# Refining an antibody Fv against a Halorientalis STAS/SEC14 domain protein

The starting design was an antibody Fv modelled against a helix and neighbouring loops of a STAS/SEC14 domain-containing protein from Halorientalis. All structures and outcomes here were predicted computationally, and binding was never measured.

Target sequence: MVLEVYAESEAYTLGWDPELEAVVLEWQTTPDGESFRAGQEALLSLVEERTATKILADCRAFESFPDETEWLREDWSPRFLATNVEYGAYIYPEDRVAQFELDRMGRIDSDIPLEQLFAEDLPEARAWLRAK

Starting design: VH: EVKLHQSGAELVNPGASVKISCKAPGYSFTSNNMEWVKQRPGHGLEWIGEIRIKKGKKNYNEKFKDKATFTADTSSNTAYMQLSSLTSDDSAVYYCAKGPNEYWGQGTTVTVSS VL: DIELTQSPSSMYASLGERVTITCKASQDDSSEFNWFQQKPGKSPKTLIYHIDELNDGVPSRFSGSGSGQDYSLIISSLEFEDMGIYYCLQIGSNEDTFGGGTKLELK

Predicted structure:
Amino acid sequence: MVLEVYAESEAYTLGWDPELEAVVLEWQTTPDGESFRAGQEALLSLVEERTATKILADCRAFESFPDETEWLREDWSPRFLATNVEYGAYIYPEDRVAQFELDRMGRIDSDIPLEQLFAEDLPEARAWLRAK
Amino acid sequence: EVKLHQSGAELVNPGASVKISCKAPGYSFTSNNMEWVKQRPGHGLEWIGEIRIKKGKKNYNEKFKDKATFTADTSSNTAYMQLSSLTSDDSAVYYCAKGPNEYWGQGTTVTVSS
Amino acid sequence: DIELTQSPSSMYASLGERVTITCKASQDDSSEFNWFQQKPGKSPKTLIYHIDELNDGVPSRFSGSGSGQDYSLIISSLEFEDMGIYYCLQIGSNEDTFGGGTKLELK
Repeated sequence: MVLEVYAESEAYTLGWDPELEAVVLEWQTTPDGESFRAGQEALLSLVEERTATKILADCRAFESFPDETEWLREDWSPRFLATNVEYGAYIYPEDRVAQFELDRMGRIDSDIPLEQLFAEDLPEARAWLRAK
Repeated sequence: EVKLHQSGAELVNPGASVKISCKAPGYSFTSNNMEWVKQRPGHGLEWIGEIRIKKGKKNYNEKFKDKATFTADTSSNTAYMQLSSLTSDDSAVYYCAKGPNEYWGQGTTVTVSS
Repeated sequence: DIELTQSPSSMYASLGERVTITCKASQDDSSEFNWFQQKPGKSPKTLIYHIDELNDGVPSRFSGSGSGQDYSLIISSLEFEDMGIYYCLQIGSNEDTFGGGTKLELK
């Protein structure tokens, strides 16, 4: 369980997990819109740098999602879908409202082959990614 | 298509228990919550609580904590709610709903005889 | 502790009329705010989720709006099949809270 840290802020830690061969975005708190975009952009940069096929997004700390749905759908997601990522694991927030928001906002409905898991905890997410 | 199907109406004696089933085919049962709601004439709708199916995590409205018990059977895609120590105040229509109240079952009428 | 005060409790309206139903939350708990319709003897049907997003199959004459503690459901031009009881719902971190309902009847 050694994460090669690429970027770190109050809101998130971003790194490479060489065992999983995955880019890991670990949210430390509920971000505001600016911090959310910054973490998502940093995720894209590392995915491209490593030519990653797997990501792990740890959203356990979210109490709500920033209202960035239009930006995610219209700007970020098309760029993400153009990467080599084939598998994305997302760890659910513990907060009920944030869970519903993740379900609605994190699901990518597209013809591009991207397989997603919405996991209840870190062990589930890691086991699923390790099998891919 | 999501289609929640609940067990049939129950006529029960005070002090007894009843177990309501909710079959949930047509979606990933284990990847979702099941919520339970009580409806009485003149009292509106009351949220009883939810169960997150995969891990069996339960969240009860404090009002119903000693009244309702949630379980689920993943092999049959069926959620259950047991109501215990029934009184006339428990006479109601009970709904299951795929959270967050997105799709509703048809309802189960429980009538507690006086 | 959260209460939703839904107004009016009942109303009469004519076909083609614009109808507004309001819901006031006692606290600003979350922006997950839904509206649903229930017809006699039927289970509820969700119309609007997340304040202003139409559920699949819901006619475009329905819309939602609001922020903070004040929310509205609007029917731009009432149709006969719109009769029934309308409820608001706030989904909170610890529980769901329902409004008391608005019975909508043809004038």

Numbering is sequential along each chain. Binder residues are marked VH or VL, and all others belong to the target.

Target Arg96 sat among VH Glu35, VH Glu50 and VL Asp96, forming salt bridges with each. VH Arg52, VH Lys54 and VH Lys55 met an acidic patch of Glu120, Asp121 and Glu124. VH Pro100 and VL Ile91 rested against Phe100, while VL Glu32 lay against Val97 and the like-charged Glu101 and paired with Arg104.

## 1. CDR-H1, CDR-H3 and CDR-L3

Replacing VH Ser31 with Gly, VH Glu102 with Asp and VL Gly92 with Thr strengthened the modelled interaction. The backbone of VH Gly31 gained a hydrogen bond to Asp103, and VH Asp102 made a new salt bridge with Arg107. VL Thr92 kept its predecessor's backbone bond to Arg96, and VL Glu95 added another, although VH Trp47 lost its packing there. No replacement could be credited alone, and all were carried forward.

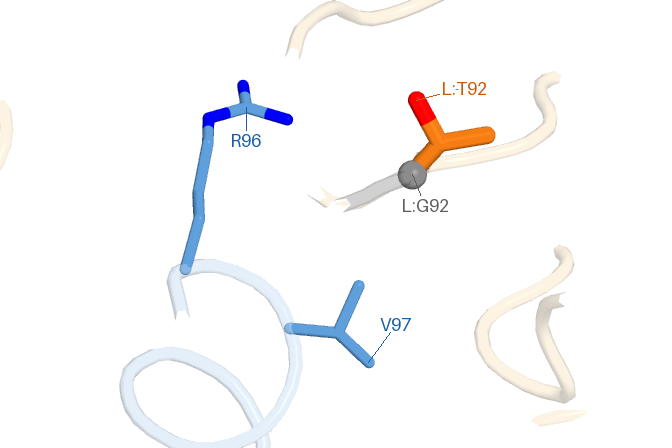
VL Gly92 to Thr beside Arg96 and Val97, with the old side chain in gray, the new one in orange and target residues in blue. The close-ups each come from a single predicted structure, whose polar contacts are dashed; a bond that most other predictions lack is treated as absent in the text.

## 2. CDR-H1 and CDR-H3

VH Gly31 to Asn, VH Glu35 to Gln and VH Pro100 to Glu together ranked worse than the best design so far. Each removed a contact: the backbone bond to Asp103, a salt bridge to Arg96 and packing against Phe100, respectively. Any of these losses could have mattered, and the set was dropped.

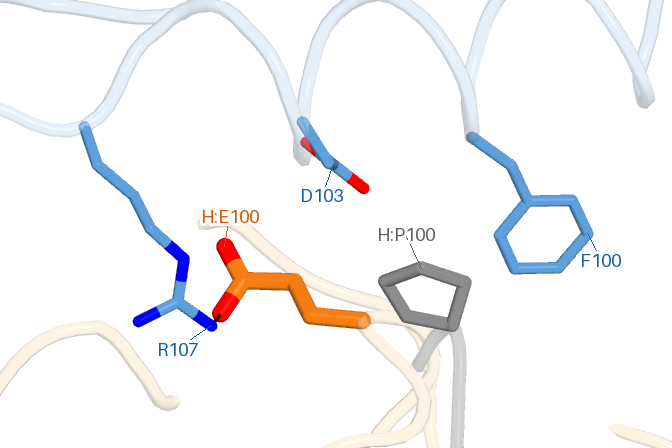
VH Pro100 to Glu, with target Phe100, Asp103 and Arg107.

## 3. CDR-H2 and CDR-L3

With VH Glu50 to Gln, VL Thr92 to Phe and VL Asn94 to Glu, predicted affinity decreased. VH Gln50 offered Arg96 a neutral hydrogen bond in place of a salt bridge, and VH Arg52 lost its bond to Gln99. Contacts at the VL positions were unchanged, making the lost charge pair a plausible cause. None was kept.

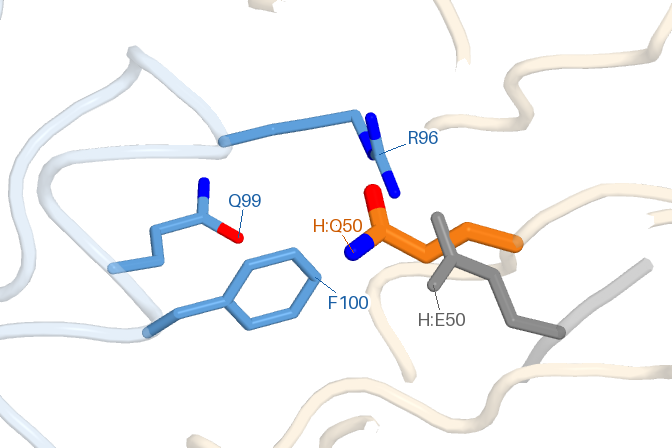
VH Glu50 to Gln, with target Arg96, Gln99 and Phe100.

## 4. CDR-H1

VH Asn32 to Asp with VH Glu35 to Met was predicted to destabilize the complex greatly and was discarded. The variant could not be placed reliably, so only the old contacts offered clues. Methionine could not maintain the salt bridge to Arg96, and aspartate may have been repelled by nearby Glu120.

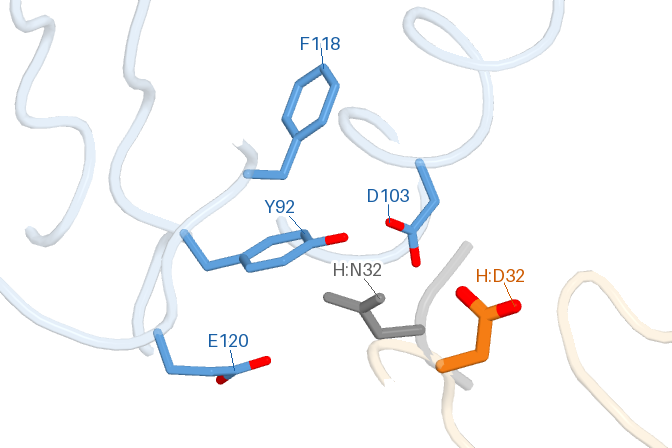
VH Asn32 to Asp, with target Tyr92, Asp103, Phe118 and Glu120.

## 5. CDR-H1

VH Phe29 to Trp left the ranking about the same and was not adopted. Neither aromatic ring touched the target consistently. Nearby, VH Glu35 took over from VH Asn33 against Phe100.

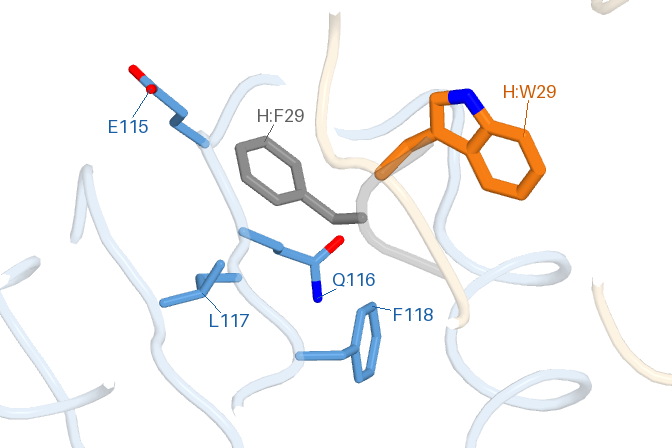
VH Phe29 to Trp, with target Glu115, Gln116, Leu117 and Phe118.

## 6. CDR-L1

VL Ser31 to Thr made little difference to predicted affinity. Serine had only grazed Glu101, and threonine made no lasting contact, consistent with a peripheral position. The salt bridge from VL Glu53 to Arg104 disappeared without evident cost. Serine stayed.

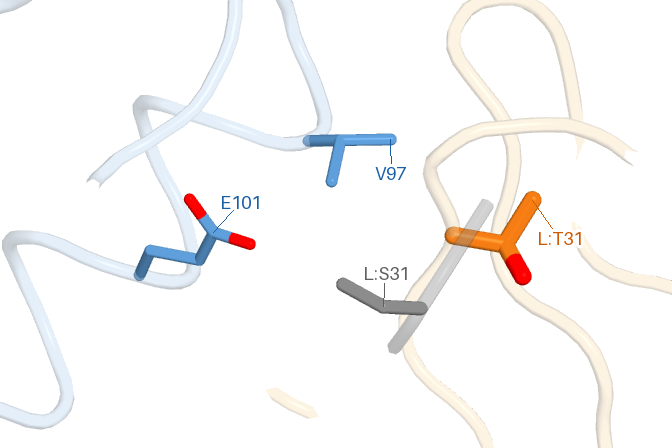
VL Ser31 to Thr, with target Val97 and Glu101.

## 7. CDR-L2 and CDR-L3

This step combined VL Asn55 to Gly, VL Thr92 to Asp and VL Asp96 to Ser, and ranked about level with the best design so far. VL Ser96 held Arg96 through a hydrogen bond instead of a salt bridge, and VL Asp92 preserved the backbone bond. The hydrogen bond from VL Asn55 to Arg107 vanished, while VL Glu53 settled against Arg104. The set was not carried forward.

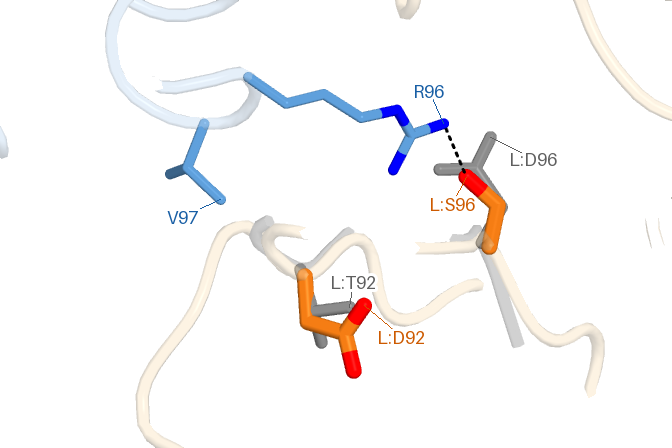
VL Thr92 to Asp and VL Asp96 to Ser, with target Arg96 and Val97.

## 8. CDR-H2, CDR-L2 and CDR-L3

After VH Arg52 to Gln, VL Asn55 to Arg and VL Asp96 to Glu, the modelled interaction became far weaker, with no dependable binding geometry. VH Arg52 had bonded to Gln99 and paired with Glu120, a charge pairing unavailable to glutamine. VL Arg55 may also have repelled Arg107, and the longer VL Glu96 may have crowded Arg96. All were dropped.

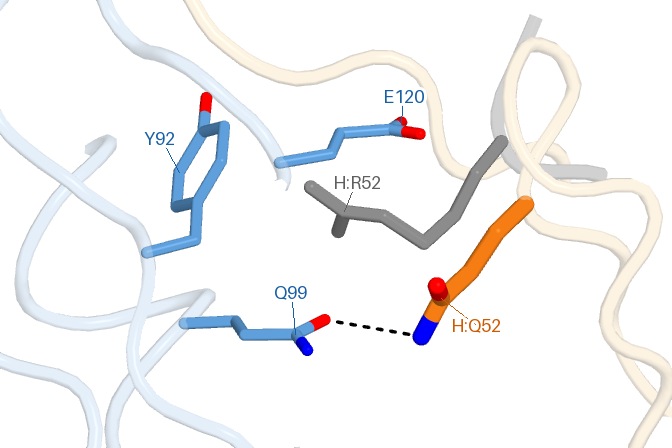
VH Arg52 to Gln, with target Tyr92, Gln99 and Glu120.

## 9. CDR-H1 and CDR-L3

VH Phe29 to Tyr with VL Asp96 to Val ranked far worse and was set aside. Its placement on the target was uncertain. Since VH Phe29 had made no persistent contact, the likelier cause was valine, which left Arg96 without a polar partner at that position.

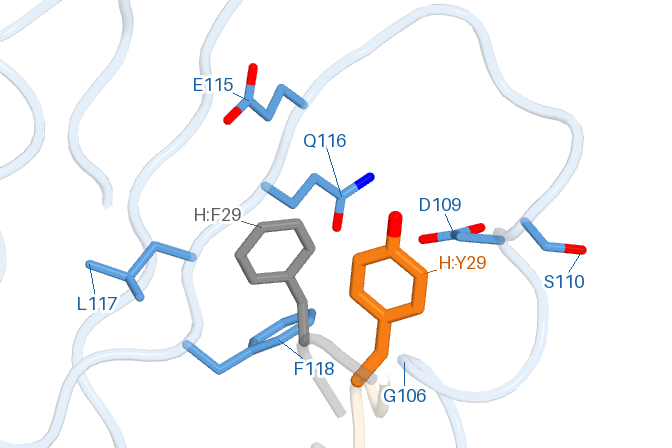
VH Phe29 to Tyr, with target residues including Gly106, Asp109 and Phe118.

## 10. CDR-H1 and CDR-L3

The variant carrying VH Gly31 to Ser and VL Asp96 to Met was predicted to bind far worse and found no convincing orientation. The reversion may have cost the bond to Asp103, but the starting design had docked with that serine. This pointed again to a nonpolar side chain beside Arg96. Neither replacement was kept.

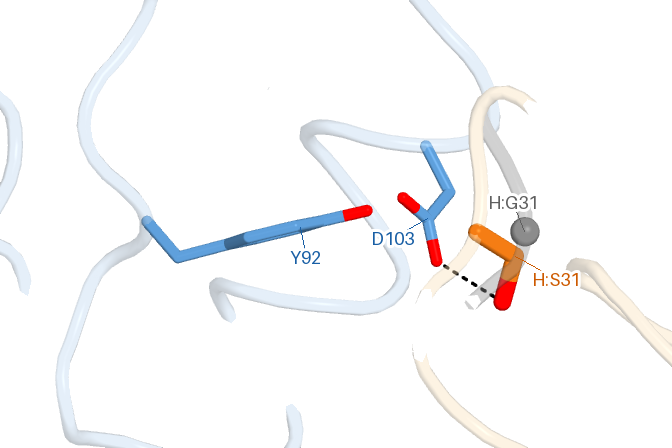
VH Gly31 to Ser, with target Tyr92 and Asp103.

## 11. CDR-H1

VH Phe29 to Tyr with VH Asn33 to Tyr left predicted affinity essentially unchanged. VH Tyr29 reached Arg107 and Phe118, and VH Tyr33 maintained contact with Phe100. However, VH Pro100 left that ring and VL Ser93 lost its bond to Asp95, so gains and losses may have cancelled. Though not adopted, the pair strengthened the case against valine in step 9.

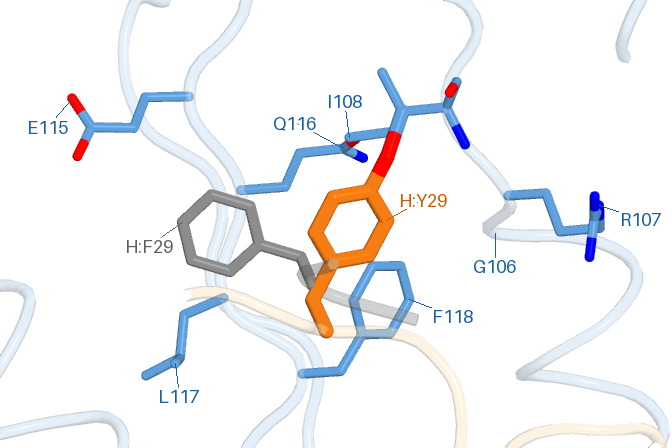
VH Phe29 to Tyr, with target residues including Arg107 and Phe118.

## 12. CDR-H1, CDR-L1 and CDR-L2

With VH Gly31 to Glu, VL Ser31 to Val and VL Asn55 to Leu, predicted affinity fell sharply. The structure was too uncertain to show new contacts. Glutamate may have been repelled by Asp103, and leucine's side chain could not hydrogen-bond to Arg107. The design from step 1 remained the best so far.

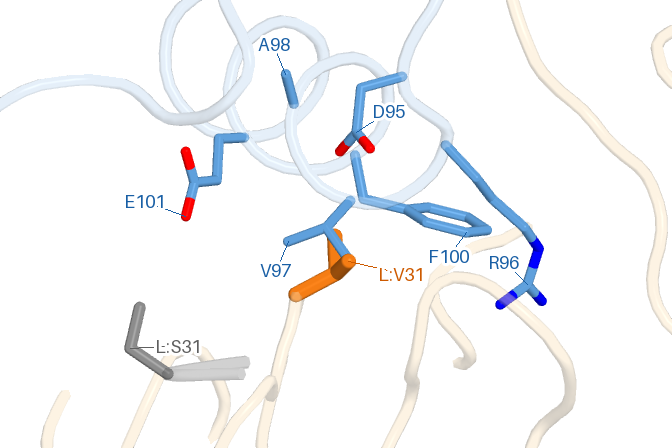
VL Ser31 to Val, overlaid on the earlier design's pose, with target residues including Val97 and Glu101.

## 13. CDR-L1

VL Glu32 to Trp, made alone, was predicted to stabilize the complex and was carried forward. Glutamate had lain against Val97 and Glu101, putting negative charges together. Tryptophan instead spread across Phe100, Glu101 and Arg104, probably both relieving repulsion and improving packing. VL His50 also gained a hydrogen bond to Glu101, and VH Lys57 a salt bridge with Glu94.

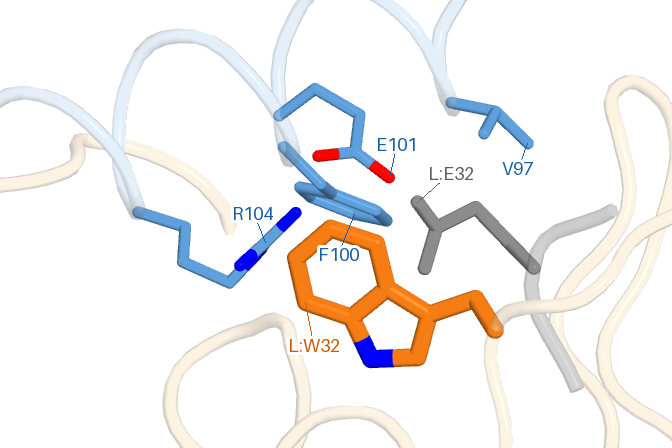
VL Glu32 to Trp, with target Val97, Phe100, Glu101 and Arg104.

## 14. CDR-H3 and CDR-L3

VH Asp102 to Tyr with VL Asp96 to Ser ranked better and became the best design so far. VH Tyr102 gave up the salt bridge to Arg107 without finding another partner, and VL Ser96 exchanged a salt bridge to Arg96 for a hydrogen bond. These local changes did not explain the gain. It may have come from new bonds elsewhere, linking VH Asn33 to Gln99 and VH Arg52 to the backbone of Pro93 and Glu94.

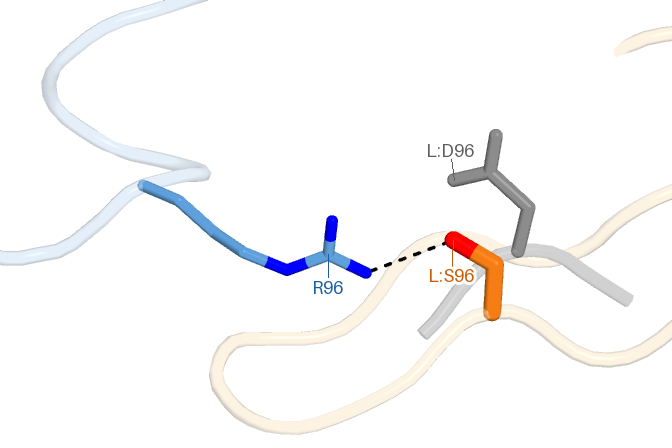
VL Asp96 to Ser, with target Arg96.

## 15. CDR-H1

VH Thr30 to Glu left the modelled interaction about as strong as before and was not retained. Threonine had merely brushed Tyr92, Arg107, Phe118 and Ala119, and glutamate engaged nothing steadily, so there was apparently little to lose.

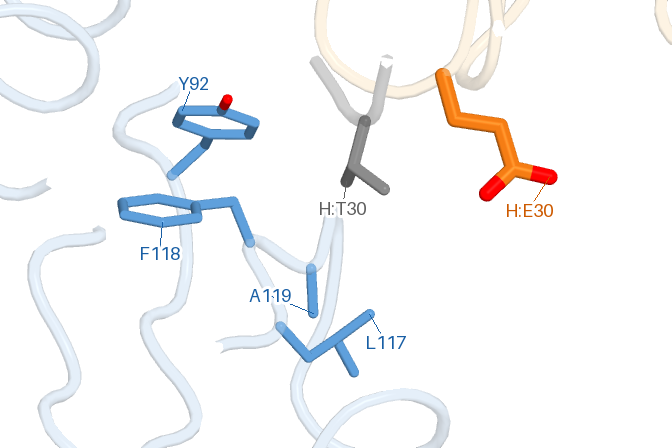
VH Thr30 to Glu, with target Tyr92, Leu117, Phe118 and Ala119.

## 16. CDR-L1

VL Ser31 to Asn with VL Trp32 to Asp was predicted to bind far worse and was rejected. Aspartate lost the ring's packing against Phe100, Glu101 and Arg104, and the VH hydrogen bonds gained in step 14 also disappeared. Neither VL Ser31 nor VL Asn31 held a contact, so removing tryptophan was the likelier cause.

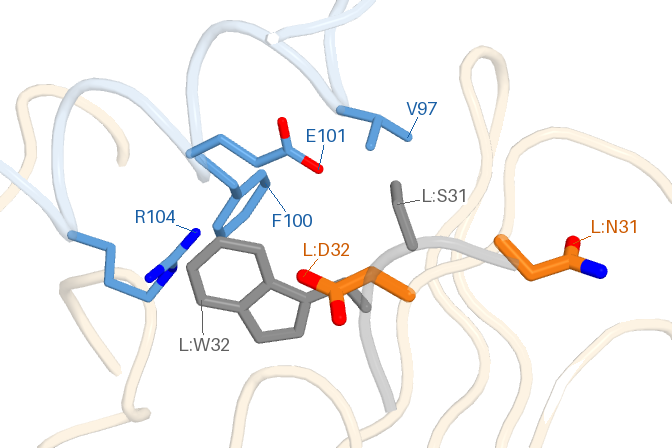
VL Trp32 to Asp and VL Ser31 to Asn, with target Val97, Phe100, Glu101 and Arg104.

## The resulting design and what the predictions favored

The overall best design came from step 14 and carried VH Gly31, VH Tyr102, VL Trp32, VL Thr92 and VL Ser96. It ranked far better than the start, with moderate confidence in its predicted interface.

Final design: VH: EVKLHQSGAELVNPGASVKISCKAPGYSFTGNNMEWVKQRPGHGLEWIGEIRIKKGKKNYNEKFKDKATFTADTSSNTAYMQLSSLTSDDSAVYYCAKGPNYYWGQGTTVTVSS VL: DIELTQSPSSMYASLGERVTITCKASQDDSSWFNWFQQKPGKSPKTLIYHIDELNDGVPSRFSGSGSGQDYSLIISSLEFEDMGIYYCLQITSNESTFGGGTKLELK

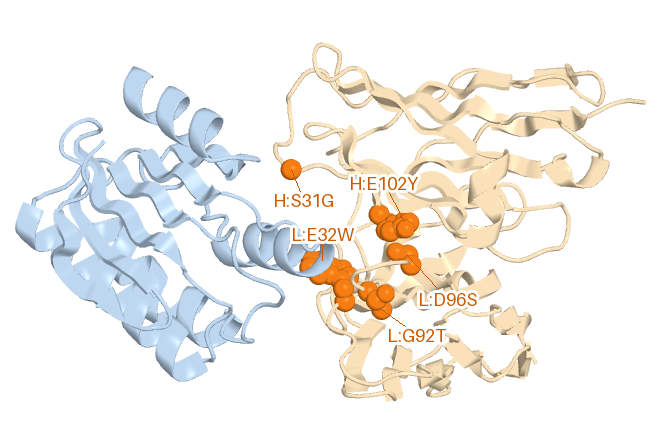
The final complex, with the target in pale blue, the binder in pale orange and side chains that differ from the start as orange spheres.

The predictions favored a broad aromatic side chain, VL Trp32, over the helix face formed by Phe100, Glu101 and Arg104. This was the only improvement traced to a single replacement. VH Pro100 and VL Ile91 supplied further nonpolar contact with Phe100.

Around Arg96, they favored polar partners: acidic VH Glu35 and VH Glu50, together with VL Ser96 or VL Asp96. The target's Glu94, Glu120 and Glu124 were matched by a basic CDR-H2, where VH Arg52 also bonded to Gln99, as did the backbone of the small VH Gly31.

The changes to avoid were inferred mostly from combined replacements: an acid in place of VL Trp32, a nonpolar or longer residue in place of VL Ser96, a larger one in place of VH Gly31, and loss of charge at VH Glu35, VH Glu50 or VH Arg52.